Student: The target is a thioesterase family protein from Megasphaera: MEGNDKHIKTAHMVLGRDLNHHDTLFAGQGASYLIECGFFAAQGFLDTTDIVFLGLDGFRFWRPVRKGETFALESTLVAAGRTSVAVHVLLTVHDEAAAEAFATFVRVDGGGNATAHGLSLPPLTGAAALLRQRYDRYQEAGR

The starting minibinder is: SKSLLDKIEFTPAQKAALRAEFRKKGFSEEDQDRFALRILVRLAGSGKSPDEVFREALAELKALPDR

Predicted structure:
Amino acid sequence: MEGNDKHIKTAHMVLGRDLNHHDTLFAGQGASYLIECGFFAAQGFLDTTDIVFLGLDGFRFWRPVRKGETFALESTLVAAGRTSVAVHVLLTVHDEAAAEAFATFVRVDGGGNATAHGLSLPPLTGAAALLRQRYDRYQEAGR
Amino acid sequence: SKSLLDKIEFTPAQKAALRAEFRKKGFSEEDQDRFALRILVRLAGSGKSPDEVFREALAELKALPDR
């Protein structure tokens, strides 16, 4: 079954609680935003909240996000394994990429054990295939 | 080790226009890849045609400050 929630976009403003002592977004909080956006995409695709975060690959911050700046998060599904889904998430500020990561989530049963979700992505083409290739390189390097 | 822009399914003329603007703005190779990543995400998720994404991207790039 093909999911229709391949792309999620949200807008945010840096809050006082998000800042480090340099008045920029804490990297850890940035990662949390990326993972949260990825979680919503995984939840929408799998149509369940019975998923857990497995890991983050390729996490990069290219520029700081400063006090008072608005940022957007965009997610794209790039892989669906037997139990897992992977999501590319991009953080943008003023129309430029500031951070990205690939977040992997796993479908779980009532005991917290990984279980098959029974879904697949359609074959990816074009731009989505390029994002998937980037994900695959991280998976290969981790082996 | 080709740039991300080289891999995007734009015409050679469209890529040349973006590269010319990158040069004019003083974008580093990393800055260019970051901008191209945003293009890639939009192509992957927005439902817009490559031509429409190109036009938006070029306009947005022209509006960005010099580096």
């Amino acid at each position: 079954m093909e999911g229709n929630d391949k792309h999620i976009k949200t807008a945010h403003m840096v809050l006082g609680r998000d800042l480090n002592h340099h008045d920029t977004l804490f990297a850890g909080q940035g990662a949390s935003y990326l993972i949260e956006c990825g979680f919503f995409a995984a939840q929408g695709f799998l149509d369940t909240t019975d998923i857990v975060f497995l890991g983050l690959d390729g996490f990069r911050f290219w520029r700081p996000v400063r006090k008072g700046e608005t940022f957007a998060l965009e997610s794209t599904l790039v892989a669906a394994g037997r139990t897992s889904v992977a999501v590319h998430v991009l953080l943008t500020v003023h129309d430029e990429a500031a951070a990205e990561a690939f977040a992997t989530f796993v479908r779980v049963d009532g005991g917290g054990n990984a279980t098959a979700h029974g879904l697949s992505l359609p074959p990816l083409t074009g731009a989505a295939a390029l994002l998937r290739q980037r994900y695959d390189r991280y998976q290969e390097a981790g082996r | 080790s080709k740039s991300l822009l080289d891999k995007i399914e734009f015409t050679p003329a469209q890529k040349a226009a973006l590269r010319a603007e990158f040069r004019k703005k003083g974008f580093s190779e990393e800055d260019q890849d970051r901008f191209a990543l945003r293009i890639l995400v939009r192509l992957a998720g927005s439902g817009k045609s490559p031509d429409e994404v190109f036009r938006e991207a070029l306009a947005e790039l022209k509006a960005l400050p010099d580096r």

Tutor: All structures and binding effects here are inferred by computation, not observed in experiments.

Student: The first variant is E60R. In the binder's third helix, E60 lies near the target's D95, which is also negative. What happens?

Tutor: It scores above the starting design and becomes the incumbent. The new arginine rests against D95 and forms a salt bridge with it, so the gain probably comes from turning repulsion into attraction.

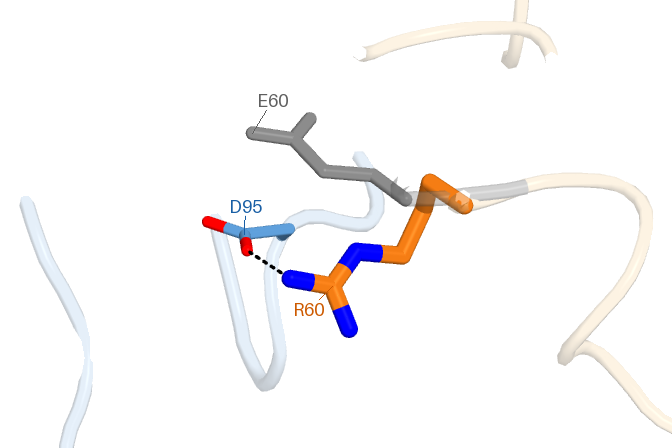
E60R beside the target's D95, with the old side chain gray, the new one orange and the target blue. The close-ups each come from a single predicted structure, whose polar contacts are dashed; the description keeps to bonds found in a majority of the models.

Student: What about L40V, in the binder's second helix? The leucine contacts the target's A127, L130 and L131.

Tutor: This scores above the incumbent and is carried forward. Valine meets the same residues, while the binder's L37 gains contact with the target's R134 and the new bridge to D95 drops out. A shorter side chain may let the helix settle better against this hydrophobic patch.

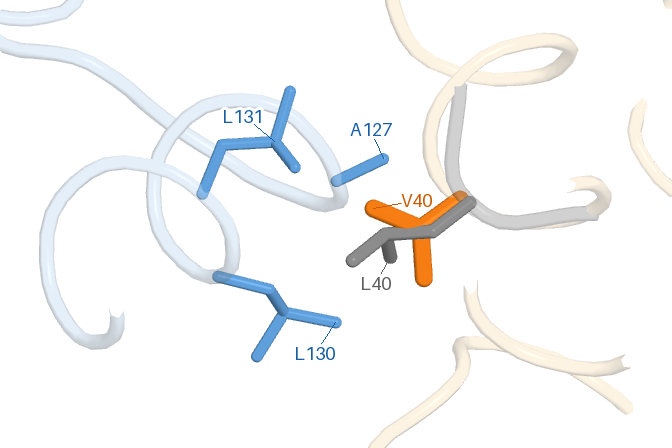
L40V with the target's A127, L130 and L131.

Student: Next come A44L and L64V together. A44, in the second helix, touches the target's A127 and A128, and L64, in the binder's tail, touches the target's E96.

Tutor: The pair scores below the incumbent and is dropped. L44 reaches further, adding the target's T76 and L131, but V64 has no lasting contact, and the binder's R67 loses its salt bridge to E96. Crowding at 44 or a looser tail could be responsible.

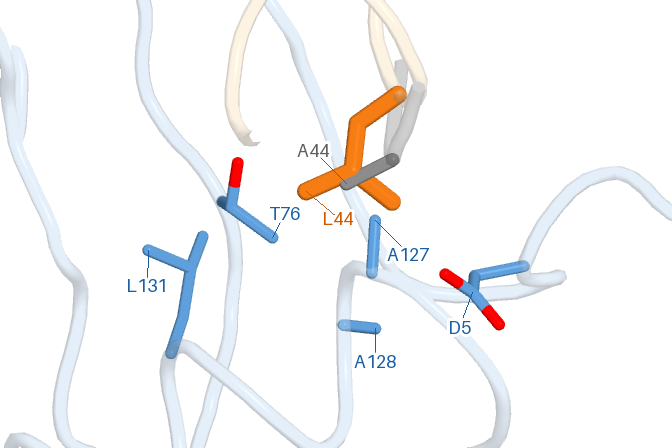
A44L with the target's D5, T76, A127, A128 and L131.

Student: And R38K? This second-helix arginine lies against the target's L90 and D95, with a salt bridge and a backbone hydrogen bond to D95.

Tutor: It scores about level, so R38 stays. Lysine pairs with the target's E74 instead and touches L90 and T92, while the binder's R60 regains its bridge to D95. With acids on either side, either positive residue apparently finds a partner.

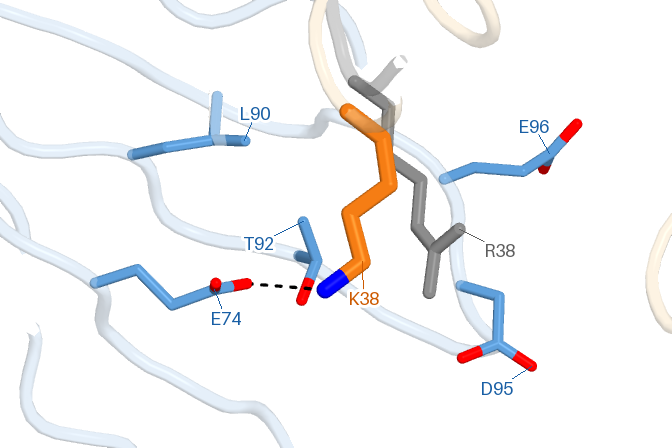
R38K with the target's E74, L90, T92, D95 and E96.

Student: How do D33E and A44V fare? Both are in the second helix, where D33 has no consistent target contact and A44 touches the target's A127 and A128.

Tutor: Together they score above the incumbent, and both are kept. V44 adds contact with the target's T76, and E33 just grazes its R134. Valine may fill the space without crowding it, though neither mutation can be credited separately.

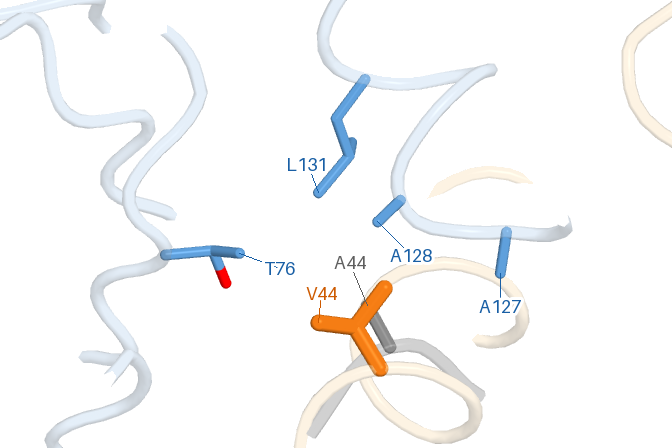
A44V with the target's T76, A127, A128 and L131.

Student: Now K7F with V41L. K7, in the binder's opening loop, leans on the target's L130. V41, in the second helix, sits against the target's E74, L90 and L131.

Tutor: That variant scores far below the incumbent and is discarded. The prediction gives no reliable arrangement of the complex, so new contacts can't be read. Leucine may be too large for the middle of the interface, or phenylalanine may disturb the loop.

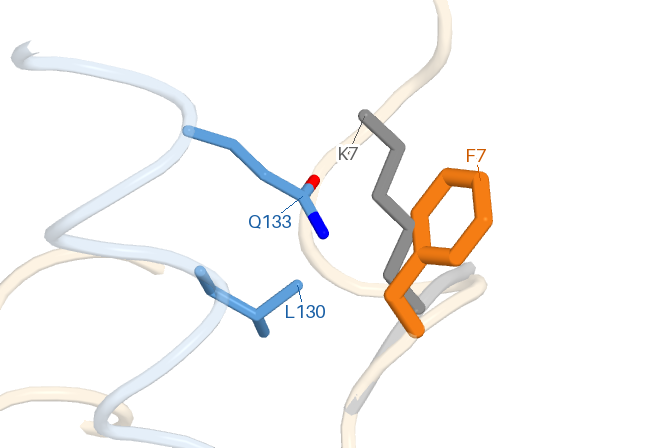
K7F near the target's L130 and Q133, with the variant laid onto the earlier design's pose.

Student: What of E9A and R67K, both in binder loops? E9 brushes the target's G126, and R67 forms a salt bridge with its E96.

Tutor: There is no real change, and neither is adopted. Neither new residue holds a target contact, but the binder's R34 now pairs with E96, which may make up for the lost bridge.

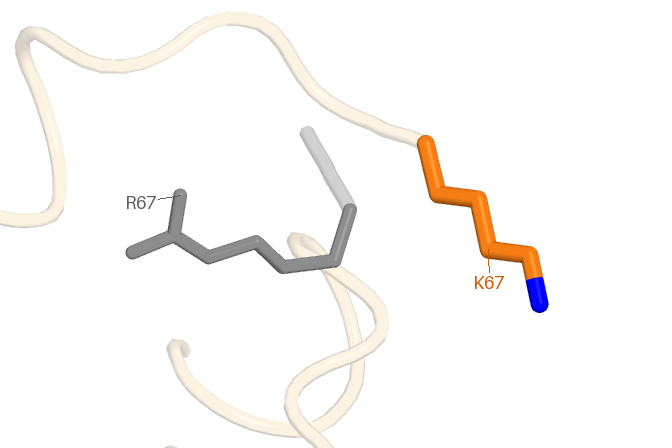
R67K, with the old binder laid onto the new pose and no target residue close enough to draw.

Student: Then L64Y, where the tail's leucine rests on the target's E96?

Tutor: It roughly ties with the incumbent, which stays. Tyrosine only skims E96, and R67's bridge to that residue disappears. These tail contacts seem to contribute little to predicted binding.

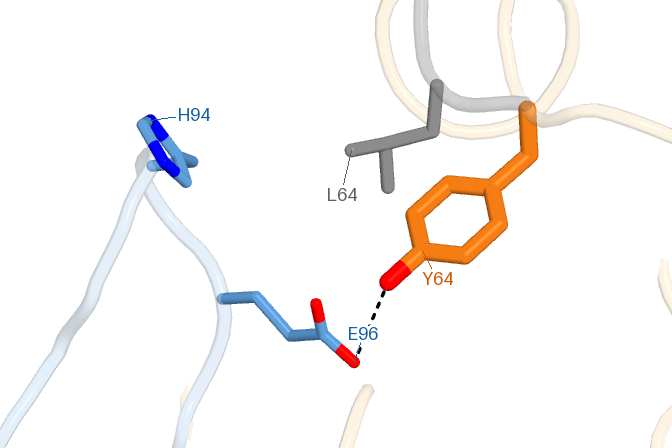
L64Y with the target's H94 and E96.

Student: What does R60H do? In the incumbent, the binder's R60 lies against the target's D95, bridges to it, and hydrogen-bonds to the backbone of the target's H94.

Tutor: Again the result is about even, and arginine remains. Histidine keeps only the packing against D95. Perhaps the earlier gain at this position owed more to removing a negative charge than to making a salt bridge.

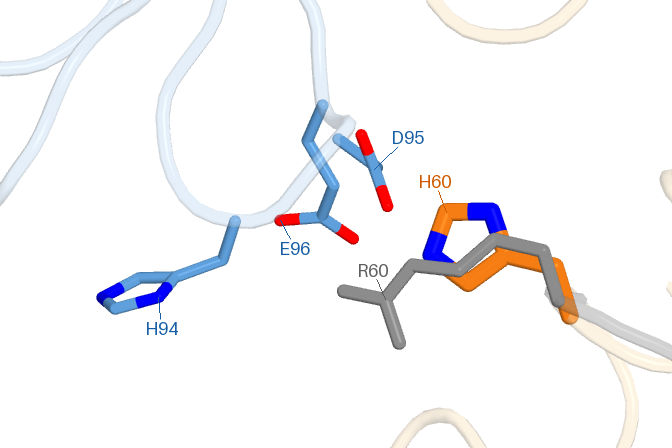
R60H with the target's H94, D95 and E96.

Student: Next is V40L with R67Q. V40 contacts the target's A127, L130 and L131, and R67 pairs with its E96.

Tutor: This one scores below the incumbent and is set aside. Leucine touches the same residues, but the binder's L37 loses the target's R134, its L4 loses the target's L130, and Q67 makes no stable contact. Leucine is the likelier cause, since valine alone scored above it earlier and other variants tolerate losing the R67 bridge.

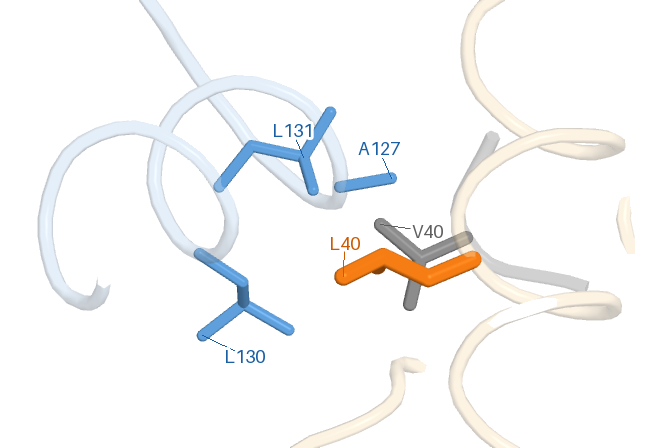
V40L with the target's A127, L130 and L131.

Student: How about E30R and R42K, both in the second helix? E30 currently has no settled contact, and R42 is near a like charge, the target's K9.

Tutor: The variant scores above the incumbent and takes its place. R30 lies against the target's W62 and hydrogen-bonds to its backbone, despite the positive charge of the target's R60 nearby. K42 forms a salt bridge with D95, and the binder's R34 gains one with E96. Arginine stacks well on aromatic rings, so either mutation could plausibly explain the gain.

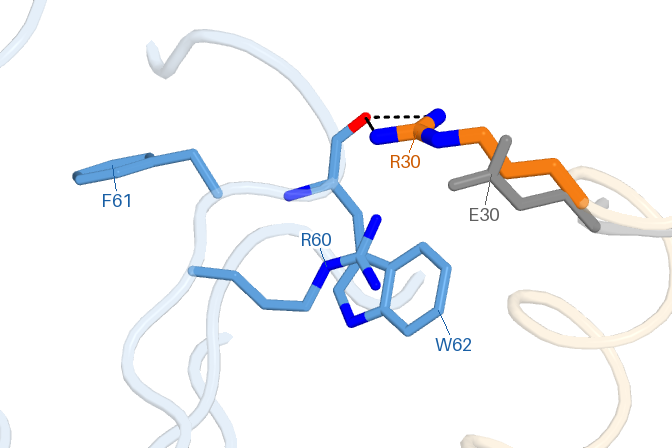
E30R with the target's R60, F61 and W62.

Student: And R34W? This second-helix arginine touches the target's W62, A97 and like-charged R63, bridges to E96, and hydrogen-bonds to the A97 backbone.

Tutor: It makes little difference, so R34 is retained. Tryptophan spreads across the target's R60, F61, W62, A97, A99 and E100. The broader packing probably just offsets the lost polar bonds.

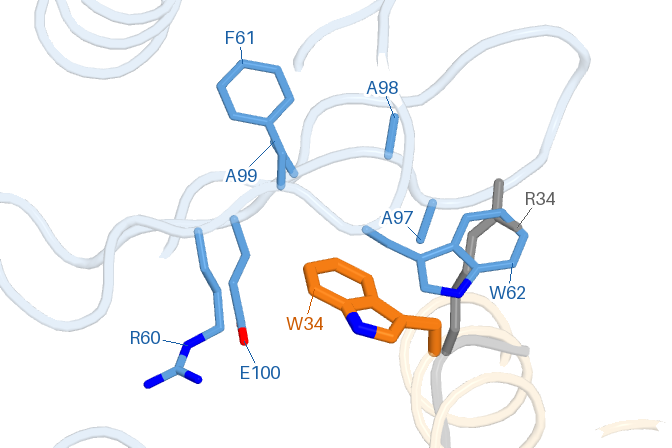
R34W with the target's R60, F61, W62, A97, A98, A99 and E100.

Student: What happens with R60I and R67E? The binder's R60 bridges to the target's D95, while R67 now has no regular partner.

Tutor: They score far below the incumbent and are not kept. Neither new residue makes a persistent target contact. Histidine was tolerated at 60, so the lost bridge alone seems insufficient to explain this. Isoleucine may suit the acidic D95 and E96 region poorly, or E67 may be repelled by it.

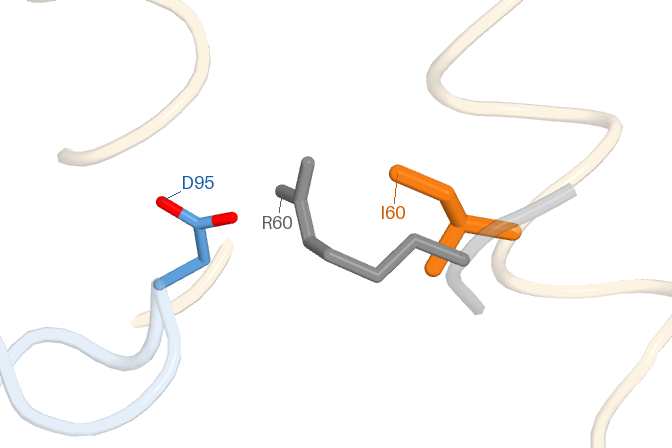
R60I with the target's D95.

Student: Now L4K, in the opening loop, where leucine only brushes the target's L130 and R134.

Tutor: Lysine scores far below the incumbent, leaving no dependable model of the complex, so leucine stays. Such light contacts don't explain so large a drop. L4 may help hold the binder's own fold together, or lysine may be repelled by R134.

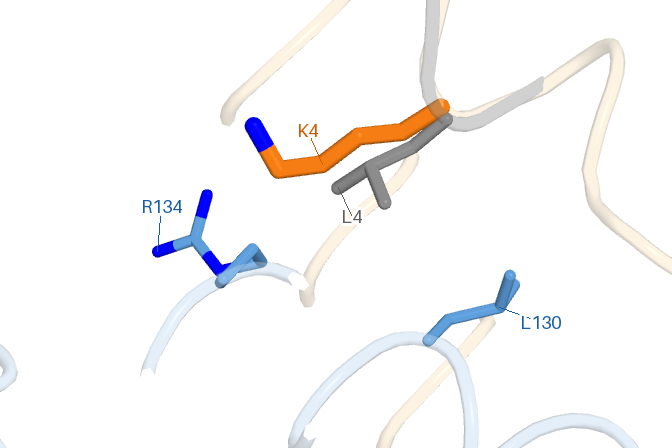
L4K near the target's L130 and R134, with the variant laid onto the earlier design's pose.

Student: What about R30E with L37N? R30 sits on the target's W62, bonded to its backbone and close to the target's R60. L37, mid-helix, contacts the target's W62, L90 and E100.

Tutor: This pair scores far below the incumbent and is rejected, with the binder's placement left uncertain. Earlier incumbents had glutamate at 30, so suspicion falls mainly on N37, which would put a polar amide against a largely hydrophobic surface. The variant doesn't isolate it, though.

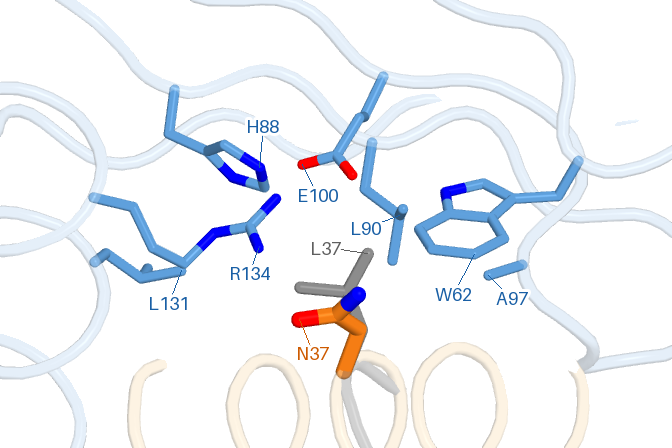
L37N near the target's W62, H88, L90, A97, E100, L131 and R134, with the variant laid onto the earlier design's pose.

Student: And L4I, changing that same leucine at the edge of the target's L130 and R134?

Tutor: It scores below the incumbent, less severely than lysine, and is not adopted. Isoleucine grazes only L130. Since it is just as hydrophobic, leucine's shape probably matters too.

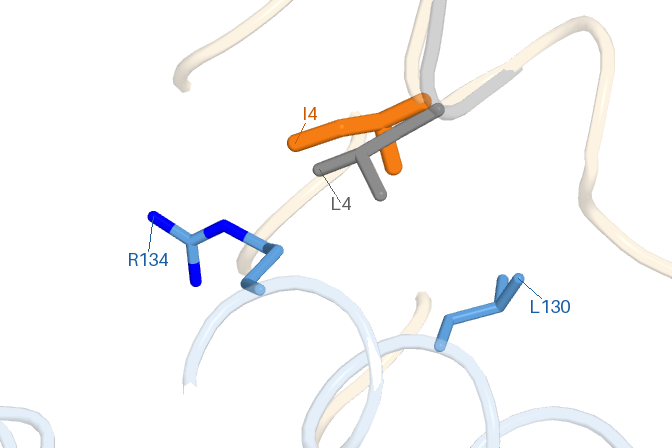
L4I with the target's L130 and R134.

Student: Which design comes out best overall?

Tutor: The one carrying E30R, D33E, L40V, R42K, A44V and E60R. It scores far above the start, and its interface is predicted with confidence.

Its sequence is: SKSLLDKIEFTPAQKAALRAEFRKKGFSERDQERFALRIVVKLVGSGKSPDEVFREALARLKALPDR

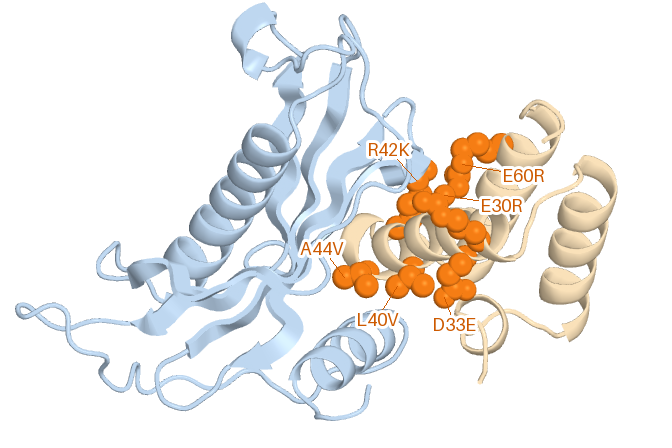
The whole final complex, with the target pale blue, the binder pale orange and side chains that differ from the start as orange spheres.

Student: So what does this target want from a binder?

Tutor: The predictions favor a helix with a compact hydrophobic face. The binder's L37 and V41 cover the target's L90, while V40, L43 and V44 gather around its A127, with V40 also reaching L130 and L131. Valine is preferred to leucine at 40, and possibly at 41 and 44, where leucine appears only in paired mutations.

Beside that face, they favor positive residues at binder positions 38, 42 and 60, facing the target's acidic E74 and D95, although histidine also serves at 60. Long side chains cover the target's W62: arginine at 30, and arginine or tryptophan at 34. Leucine is favored at 4 despite its slight contact, whereas the tail tolerates some change.

The predictions argue against negative charge near D95, lysine or isoleucine at 4 and, less certainly, a polar residue at 37 or isoleucine at 60.